Binding a nanobody to a Nab N-terminal domain

The target is an arthropod Nab N-terminal domain-containing protein.

Target sequence: MTSIPGNEAELQLYRVMQRASLLAYYDTLLEMGGDDLQQLCEAGEEEFLEIMALVGMANKPLHVRRMQKALQEWFNNPGE

Starting nanobody, numbered sequentially like the target: QVQLQESGGGLVQAGDSLRLSCAASGRTSSIYTMGWFRQAPGKEREFVAASIRSTFYRDSVKGRFTISRNNAKNTVYLQMNSLKPEDTAVYYCVASLVRKGWRLFKTSYYDYWGQGTQVTVSS

Modelled complex:
Amino acid sequence: MTSIPGNEAELQLYRVMQRASLLAYYDTLLEMGGDDLQQLCEAGEEEFLEIMALVGMANKPLHVRRMQKALQEWFNNPGE
Amino acid sequence: QVQLQESGGGLVQAGDSLRLSCAASGRTSSIYTMGWFRQAPGKEREFVAASIRSTFYRDSVKGRFTISRNNAKNTVYLQMNSLKPEDTAVYYCVASLVRKGWRLFKTSYYDYWGQGTQVTVSS
């Protein structure tokens, strides 16, 4: 069961991951400090892949690509 | 003001196990993340593992090392199984008081560092 977002930053992460069909990773990302989507979008490629490895996504390259795309879409049109 | 004290290092043969311990003292009620870095001679410190509620590992130790934490004792442990000569390093206990974003693998994430304990794995 996925945690319920308790503030706007958590909700934004939730929605990004929901659109990417990656909610299975939501609690782990949130625990790491992942409610700051702007910081995640500002990560370089090597650093982003390290984060994806830490949350257990690196062995699933299509999941990583969906996350990248969802983050780019959020960055280009931040909102609820 | 947190102090970290490691113990449990030593000399072992490849394939052996070791268990490191790190006790935190001081303002320990605020500790959010505890973990381990290591540094081999001539190399930079590298991330090994971290514990919040979940656990996080560098890829090269996954399946061999297990981090665990006893919050009542403010102690973190690193169980190291199937040790390889490549694991030879000084192992440092680390802690951060707050969630600082995504970069658990960076030294700058951690405000508190222990003195280090030597782990040597001979072939």

All structures and outcomes here come from model predictions, and none has been measured.

The first variant changes the binder's tyrosine 32 to phenylalanine, isoleucine 52 to valine and phenylalanine 105 to serine. It is predicted to bind more weakly than the starting design, which remains the working design. With no reliable pose, only the old contacts offer clues. Phenylalanine lacks the hydroxyl with which Tyr32 can hydrogen bond to the backbone of target Glu31, and serine is probably too small to replace Phe105 against target Glu47, Glu50, Ile51 and Leu54.

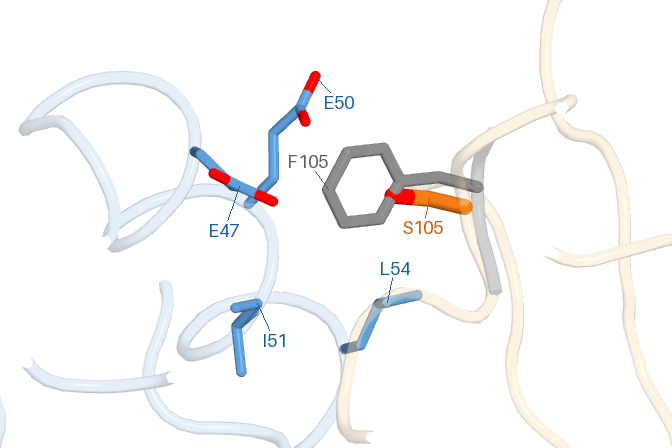
Phenylalanine 105 to serine beside target Glu47, Glu50, Ile51 and Leu54, with the old side chain gray, the new one orange and the target blue. Each close-up shows one of several predicted models, with close polar atoms joined by dashes; the description keeps to bonds found in a majority of the models.

For glycine 101 to tyrosine with arginine 103 to glutamate, the forecast is much worse binding. The variant cannot be placed with confidence. In CDR3, Arg103 forms a salt bridge with target Glu47, so glutamate may turn attraction into repulsion. A ring may also crowd the spot where Gly101 grazes target Met32, Gly33 and Gln39.

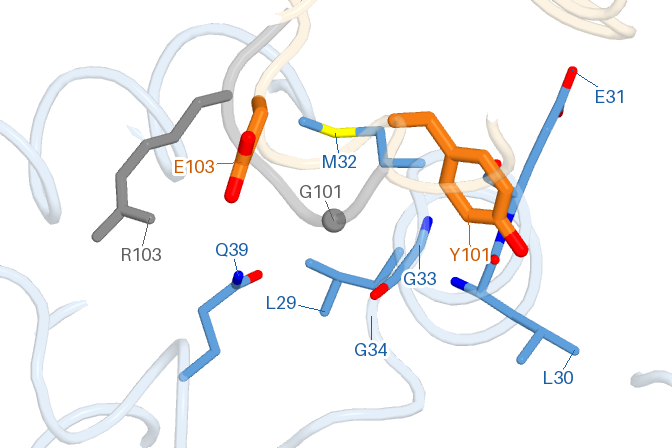
Glycine 101 to tyrosine and arginine 103 to glutamate, laid onto the earlier pose near target Leu29 through Gly34 and Gln39.

Once phenylalanine 56, glycine 101 and tyrosine 109 all become methionine, predicted affinity is lower. The pose is uncertain. Phe56, in CDR2, rests against target Thr28, Met32 and Leu54, and a flexible chain may cover them less well than a flat ring. Gly101 and Tyr109 make little contact, but their edits could still alter the loop.

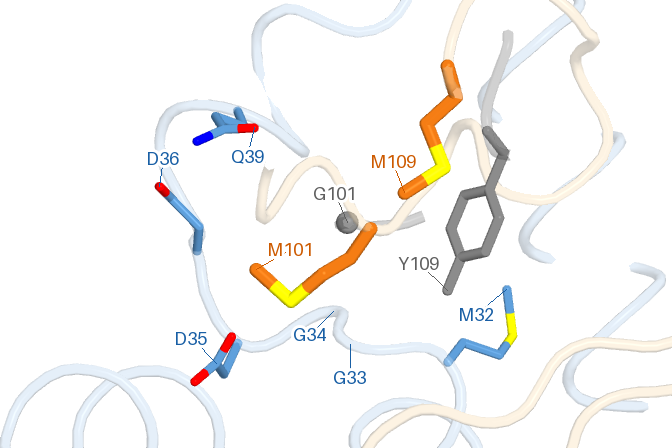
Glycine 101 and tyrosine 109 to methionine, near target Met32 through Asp36 and Gln39.

A variant with serine 54 to arginine, arginine 99 to glutamate and phenylalanine 105 to tyrosine should bind less avidly than the working design. No dependable pose emerges. Ser54 hydrogen bonds to target Glu31, and Arg99 pairs with target Asp35, which glutamate could repel. Tyrosine also brings a hydroxyl to the partly hydrophobic patch under Phe105, so the cause cannot be singled out.

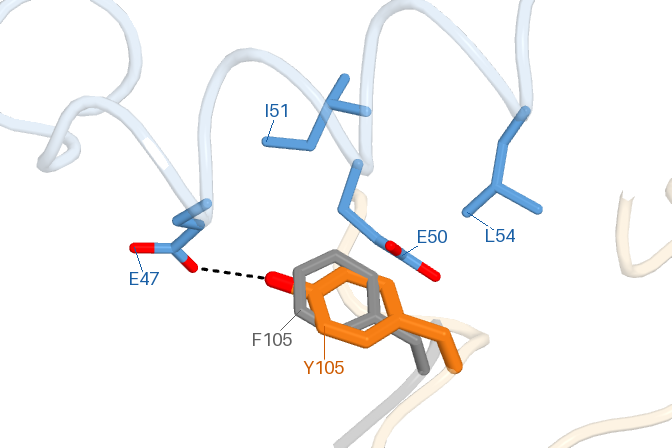
Phenylalanine 105 to tyrosine beside target Glu47, Glu50, Ile51 and Leu54.

After isoleucine 52 to lysine, arginine 99 to methionine and glycine 101 to tyrosine, the binder is expected to hold the target more loosely. Its placement is unresolved. Ile52 lies against target Glu31, and lysine's complementary charge does not rescue this combination. Methionine gives up the bridge to target Asp35, while tyrosine again fills a position that had no side chain.

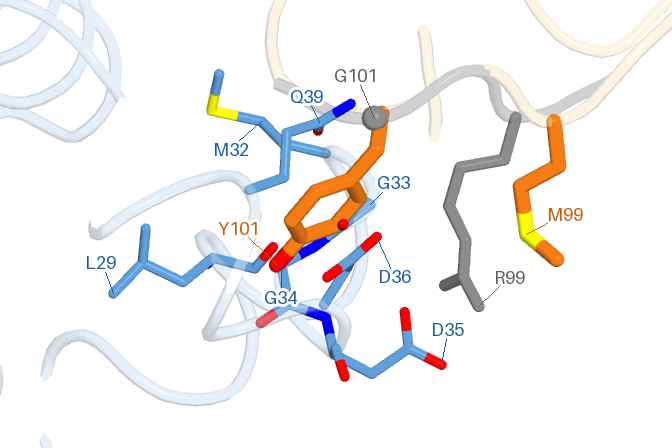
Arginine 99 to methionine and glycine 101 to tyrosine, laid onto the earlier pose near target Leu29, Met32 through Asp36 and Gln39.

Taking on tryptophan 102 to phenylalanine, arginine 103 to tyrosine and lysine 106 to alanine brings a predicted loss of binding. There is no trustworthy pose to inspect. Trp102 sits among target Leu29, Gly33, Gly34, Gln39, Leu40 and Ile51. The other two edits remove positive charges near target Glu47, although Lys106 only brushes it. This variant alone cannot separate these effects.

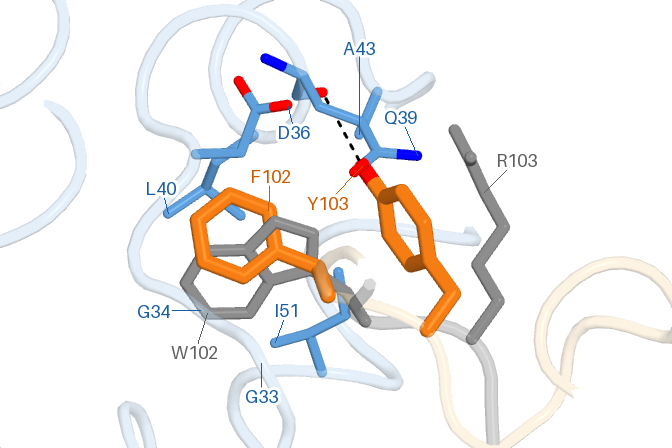
Tryptophan 102 to phenylalanine and arginine 103 to tyrosine, near target Gly33, Gly34, Asp36, Gln39, Leu40, Ala43 and Ile51.

The next variant combines serine 54 to lysine with glycine 101 to isoleucine. It is the weaker binder in the prediction, and its pose is unclear. A long lysine may not fit where Ser54 meets target Glu31. Every replacement of Gly101 so far accompanies a loss, hinting that the loop needs glycine's small size or flexibility, though that edit never comes alone.

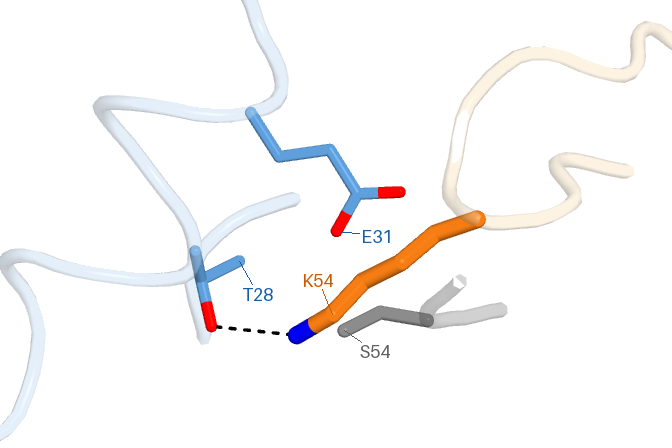
Serine 54 to lysine beside target Thr28 and Glu31.

For tyrosine 32 to tryptophan, isoleucine 52 to leucine and phenylalanine 105 to glutamate, the prediction is worse binding. Again the binder has no settled position. The first two edits reshape side chains touching target Glu31. The third looks more disruptive, replacing a ring with a negative charge beside target Glu47 and Glu50.

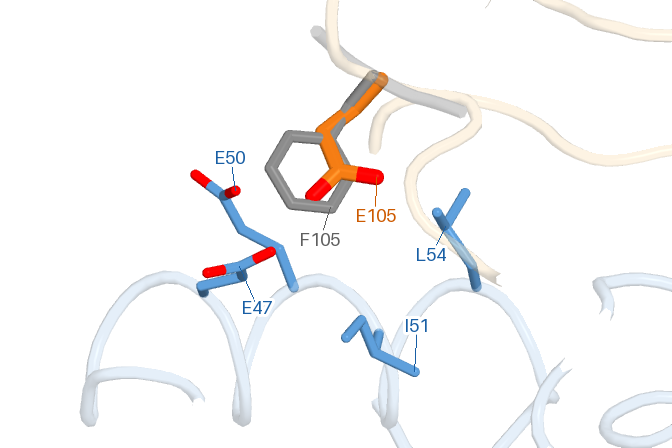
Phenylalanine 105 to glutamate beside target Glu47, Glu50, Ile51 and Leu54.

With only tryptophan 102 to phenylalanine and arginine 103 to tyrosine in the sequence, predicted affinity is higher. Phe102 fills much the same site as tryptophan, though it loses a hydrogen bond to the backbone of target Asp36. Tyr103 trades the salt bridge with target Glu47 for a hydrogen bond and spreads across target Gln39, Ala43 and Ile51. Binder Lys106 now leans on target Glu47, while framework Phe47 and Lys62 lose their contacts. The earlier variant with this pair differs only in having Ala106, so the lysine matters in this setting. Both edits enter the working design.

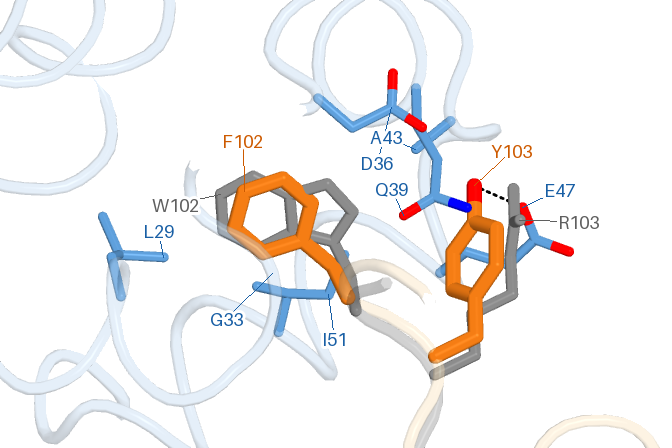
Tryptophan 102 to phenylalanine and arginine 103 to tyrosine, among target Leu29, Gly33, Asp36, Gln39, Ala43, Glu47 and Ile51.

A variant with isoleucine 52 to valine, serine 54 to glycine and arginine 99 to asparagine should bind more avidly than the working design. All three side chains shrink and make less contact, and the bridge to target Asp35 disappears, as does the hydrogen bond from binder Tyr32. However, binder Arg53 and Phe56 now press against target Glu31, and the backbone of binder Lys100 hydrogen bonds to target Gln39. The smaller residues may let their neighbors settle closer. All three edits are carried forward.

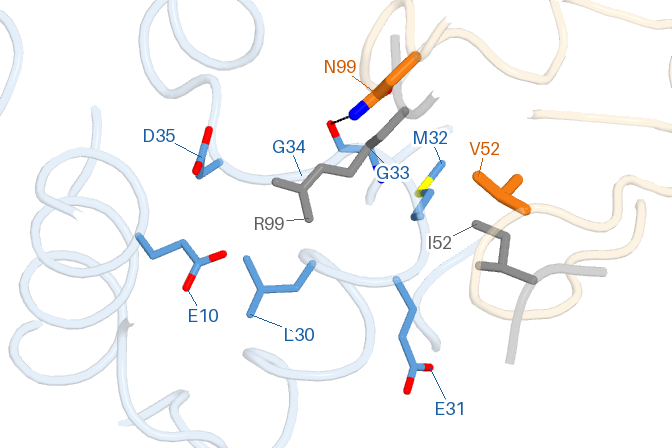
Arginine 99 to asparagine and isoleucine 52 to valine, near target Leu30 through Asp35.

After valine 52 to glutamine, phenylalanine 56 to tyrosine and leucine 104 to phenylalanine, the modelled grip is looser than the working design's. Gln52 and Tyr56 add hydrogen bonds around target Glu31, and Phe104 reaches target Leu54. But Tyr56 leaves target Thr28 and Leu54, and binder Phe105 loses its packing on target Glu47. The new polar bonds, which compete with water, may not repay that loss.

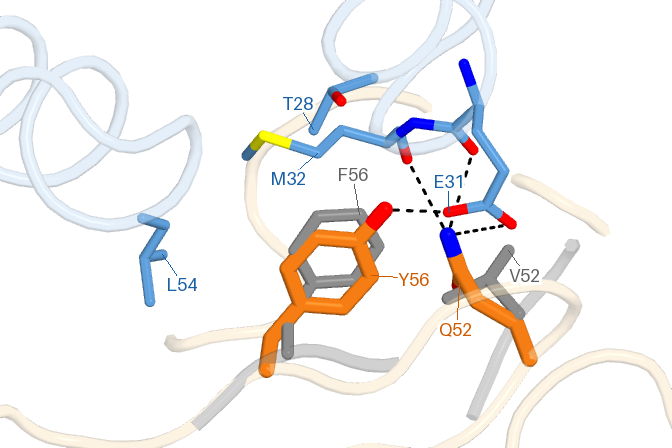
Phenylalanine 56 to tyrosine and valine 52 to glutamine, near target Thr28, Glu31, Met32 and Leu54.

Adopting arginine 53 to glutamine, phenylalanine 56 to isoleucine and lysine 106 to arginine brings a large predicted loss of binding. No reliable pose remains. Arg53 holds target Leu30 and Glu31, Phe56 covers the adjoining surface, and Lys106 now forms a salt bridge with target Glu47. Arginine preserves that charge, so the two CDR2 edits are plausible, though unproven, causes.

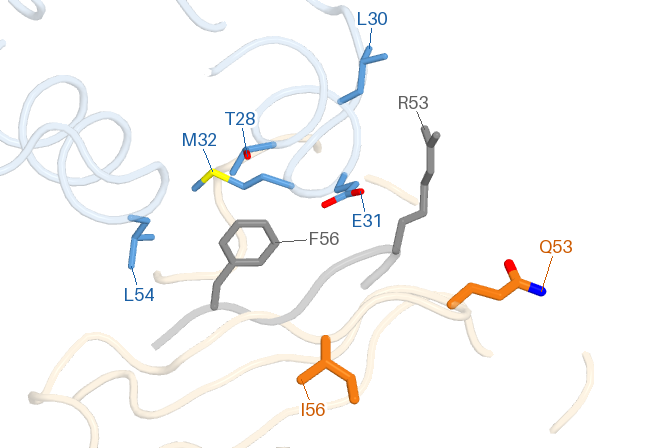
Phenylalanine 56 to isoleucine and arginine 53 to glutamine, laid onto the earlier pose near target Thr28, Leu30, Glu31, Met32 and Leu54.

Another variant carries glycine 54 to arginine, tyrosine 103 to glutamine and lysine 106 to isoleucine. It is predicted to be by far the weaker binder, with no well-defined pose. Removing both the ring and the positive charge probably undermines the hold on target Glu47, while arginine may crowd the close backbone contact between Gly54 and target Glu31.

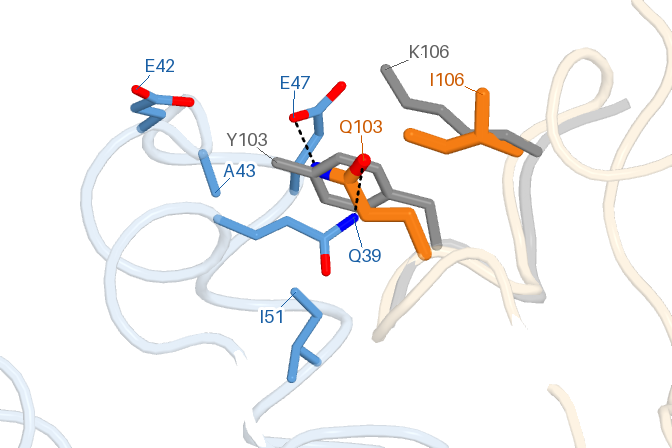
Tyrosine 103 to glutamine and lysine 106 to isoleucine, near target Gln39, Glu42, Ala43, Glu47 and Ile51.

For serine 96 to alanine, phenylalanine 102 to tyrosine and leucine 104 to isoleucine, the forecast is better binding. Tyr102 keeps the phenylalanine's packing and adds a hydrogen bond to the backbone of target Gly34, which suits a ring with a polar tip. Ile104 touches target Met32 as leucine does, and neither residue at position 96 makes steady contact. The new bond is the visible gain, but the credit may be shared. All three edits join the working design.

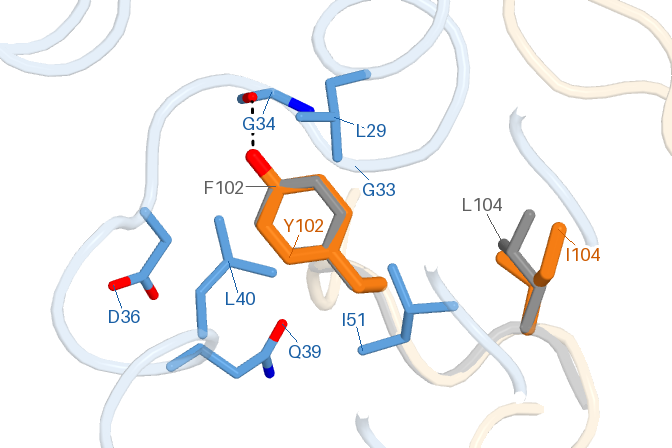
Phenylalanine 102 to tyrosine and leucine 104 to isoleucine, near target Leu29, Gly33, Gly34, Asp36, Gln39, Leu40 and Ile51.

Once glycine 54 to serine, arginine 58 to threonine and tyrosine 102 to arginine are in place, computed affinity is far lower. Arg102 only skims target Met32 and Gly33, leaving the tyrosine's site, and the pose shifts. Ser54 regains hydrogen bonds to target Glu31, but binder Arg53 loses its hold there, and Thr58 makes no steady contact. A charged chain seems a poor substitute for a ring among hydrophobic residues.

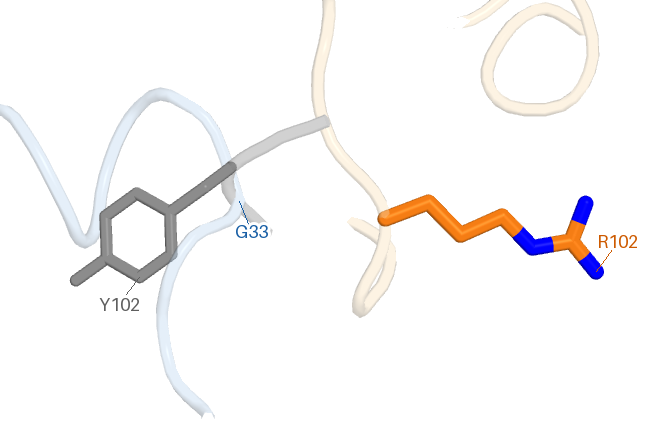
Tyrosine 102 to arginine near target Gly33, with the old binder laid onto the new pose.

A variant with tyrosine 103 to asparagine and isoleucine 104 to phenylalanine should bind less avidly than the working design. Short Asn103 touches only target Glu47, giving up the hydrogen bond and the packing on target Gln39, Ala43 and Ile51. Phe104 again reaches target Leu54, apparently without compensating.

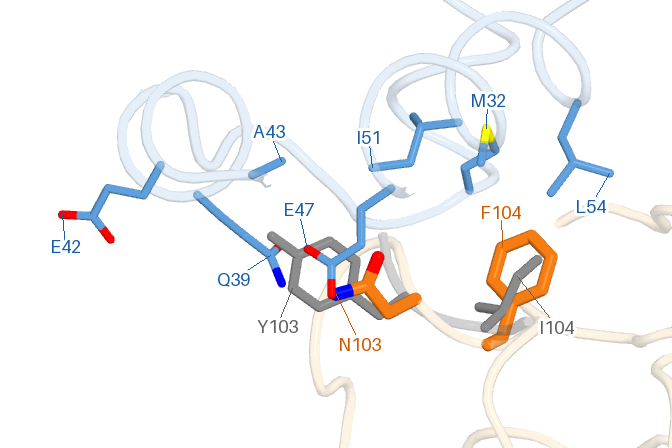
Tyrosine 103 to asparagine and isoleucine 104 to phenylalanine, near target Met32, Gln39, Ala43, Glu47, Ile51 and Leu54.

After arginine 53 and tyrosine 103 both become histidine, the binder is expected to hold on much more loosely. His53 stays against target Glu31 but loses the hydrogen bond to the backbone of target Leu30. His103 loses target Ala43 and Ile51, along with the hydrogen bond to target Glu47. Histidine may simply be too short at both positions.

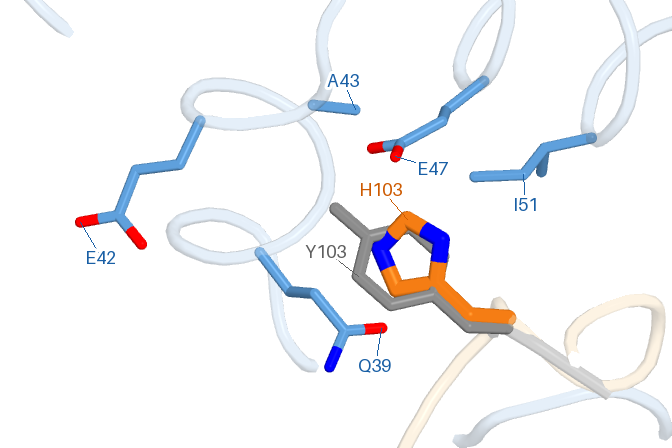
Tyrosine 103 to histidine beside target Gln39, Glu42, Ala43, Glu47 and Ile51.

Were the binder to take on asparagine 99 to glycine, tyrosine 102 to phenylalanine and lysine 106 to alanine, the predicted result would be a large loss of binding. The pose is indeterminate. Phe102 works in earlier designs, though it cannot hydrogen bond to target Gly34, and Asn99 makes little contact. Losing the salt bridge from Lys106 to target Glu47 is a likely contributor, given the earlier result with Ala106.

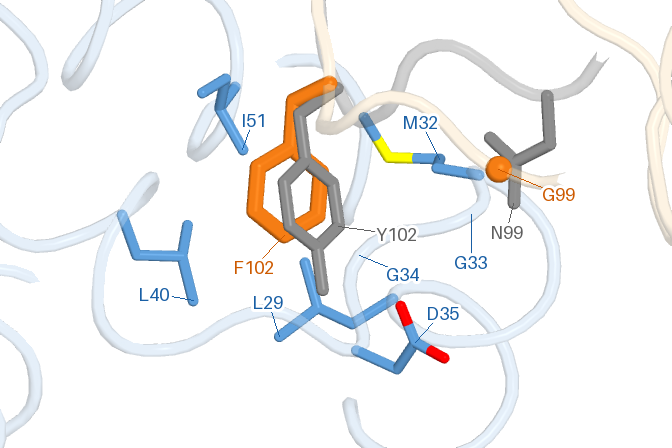
Tyrosine 102 to phenylalanine and asparagine 99 to glycine, near target Leu29, Met32 through Asp35, Leu40 and Ile51.

The best design overall carries Val52, Gly54, Ala96, Asn99, Tyr102, Tyr103 and Ile104. It is predicted to bind far better than the starting nanobody, with a confidently modelled interface.

Final sequence: QVQLQESGGGLVQAGDSLRLSCAASGRTSSIYTMGWFRQAPGKEREFVAASVRGTFYRDSVKGRFTISRNNAKNTVYLQMNSLKPEDTAVYYCVAALVNKGYYIFKTSYYDYWGQGTQVTVSS

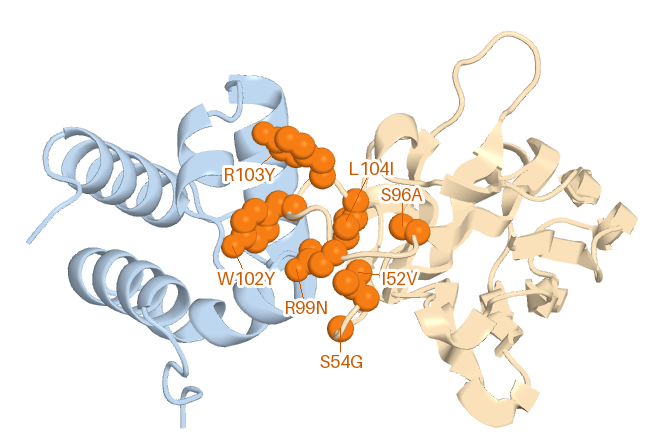
The final complex, with the target pale blue, the binder pale orange and the side chains that differ from the start as orange spheres.

Against this target, the predictions favor a run of aromatic residues in CDR3. Binder position 102 suits a ring, tyrosine in the best design, that packs among target Leu29, Met32, Leu40 and Ile51 and bonds to the backbone of target Gly34. Position 103 suits a tyrosine spanning target Gln39, Ala43, Glu47 and Ile51, and position 105 a phenylalanine over target Ile51 and Leu54. An aliphatic residue at 104 covers target Met32, and lysine at 106 pairs with target Glu47. In CDR2, the favored binder has Arg53 holding target Leu30 and Glu31, Phe56 against target Thr28, Met32 and Leu54, and small residues at 52 and 54.

The predictions argue against removing Lys106, losing the ring at 102, shortening 103 and placing negative charges near the target's acidic residues. Bulky side chains at binder positions 54 and 101 also look unpromising, though those edits always come with others. Extra hydrogen bonds are not favored when they come at the expense of ring packing.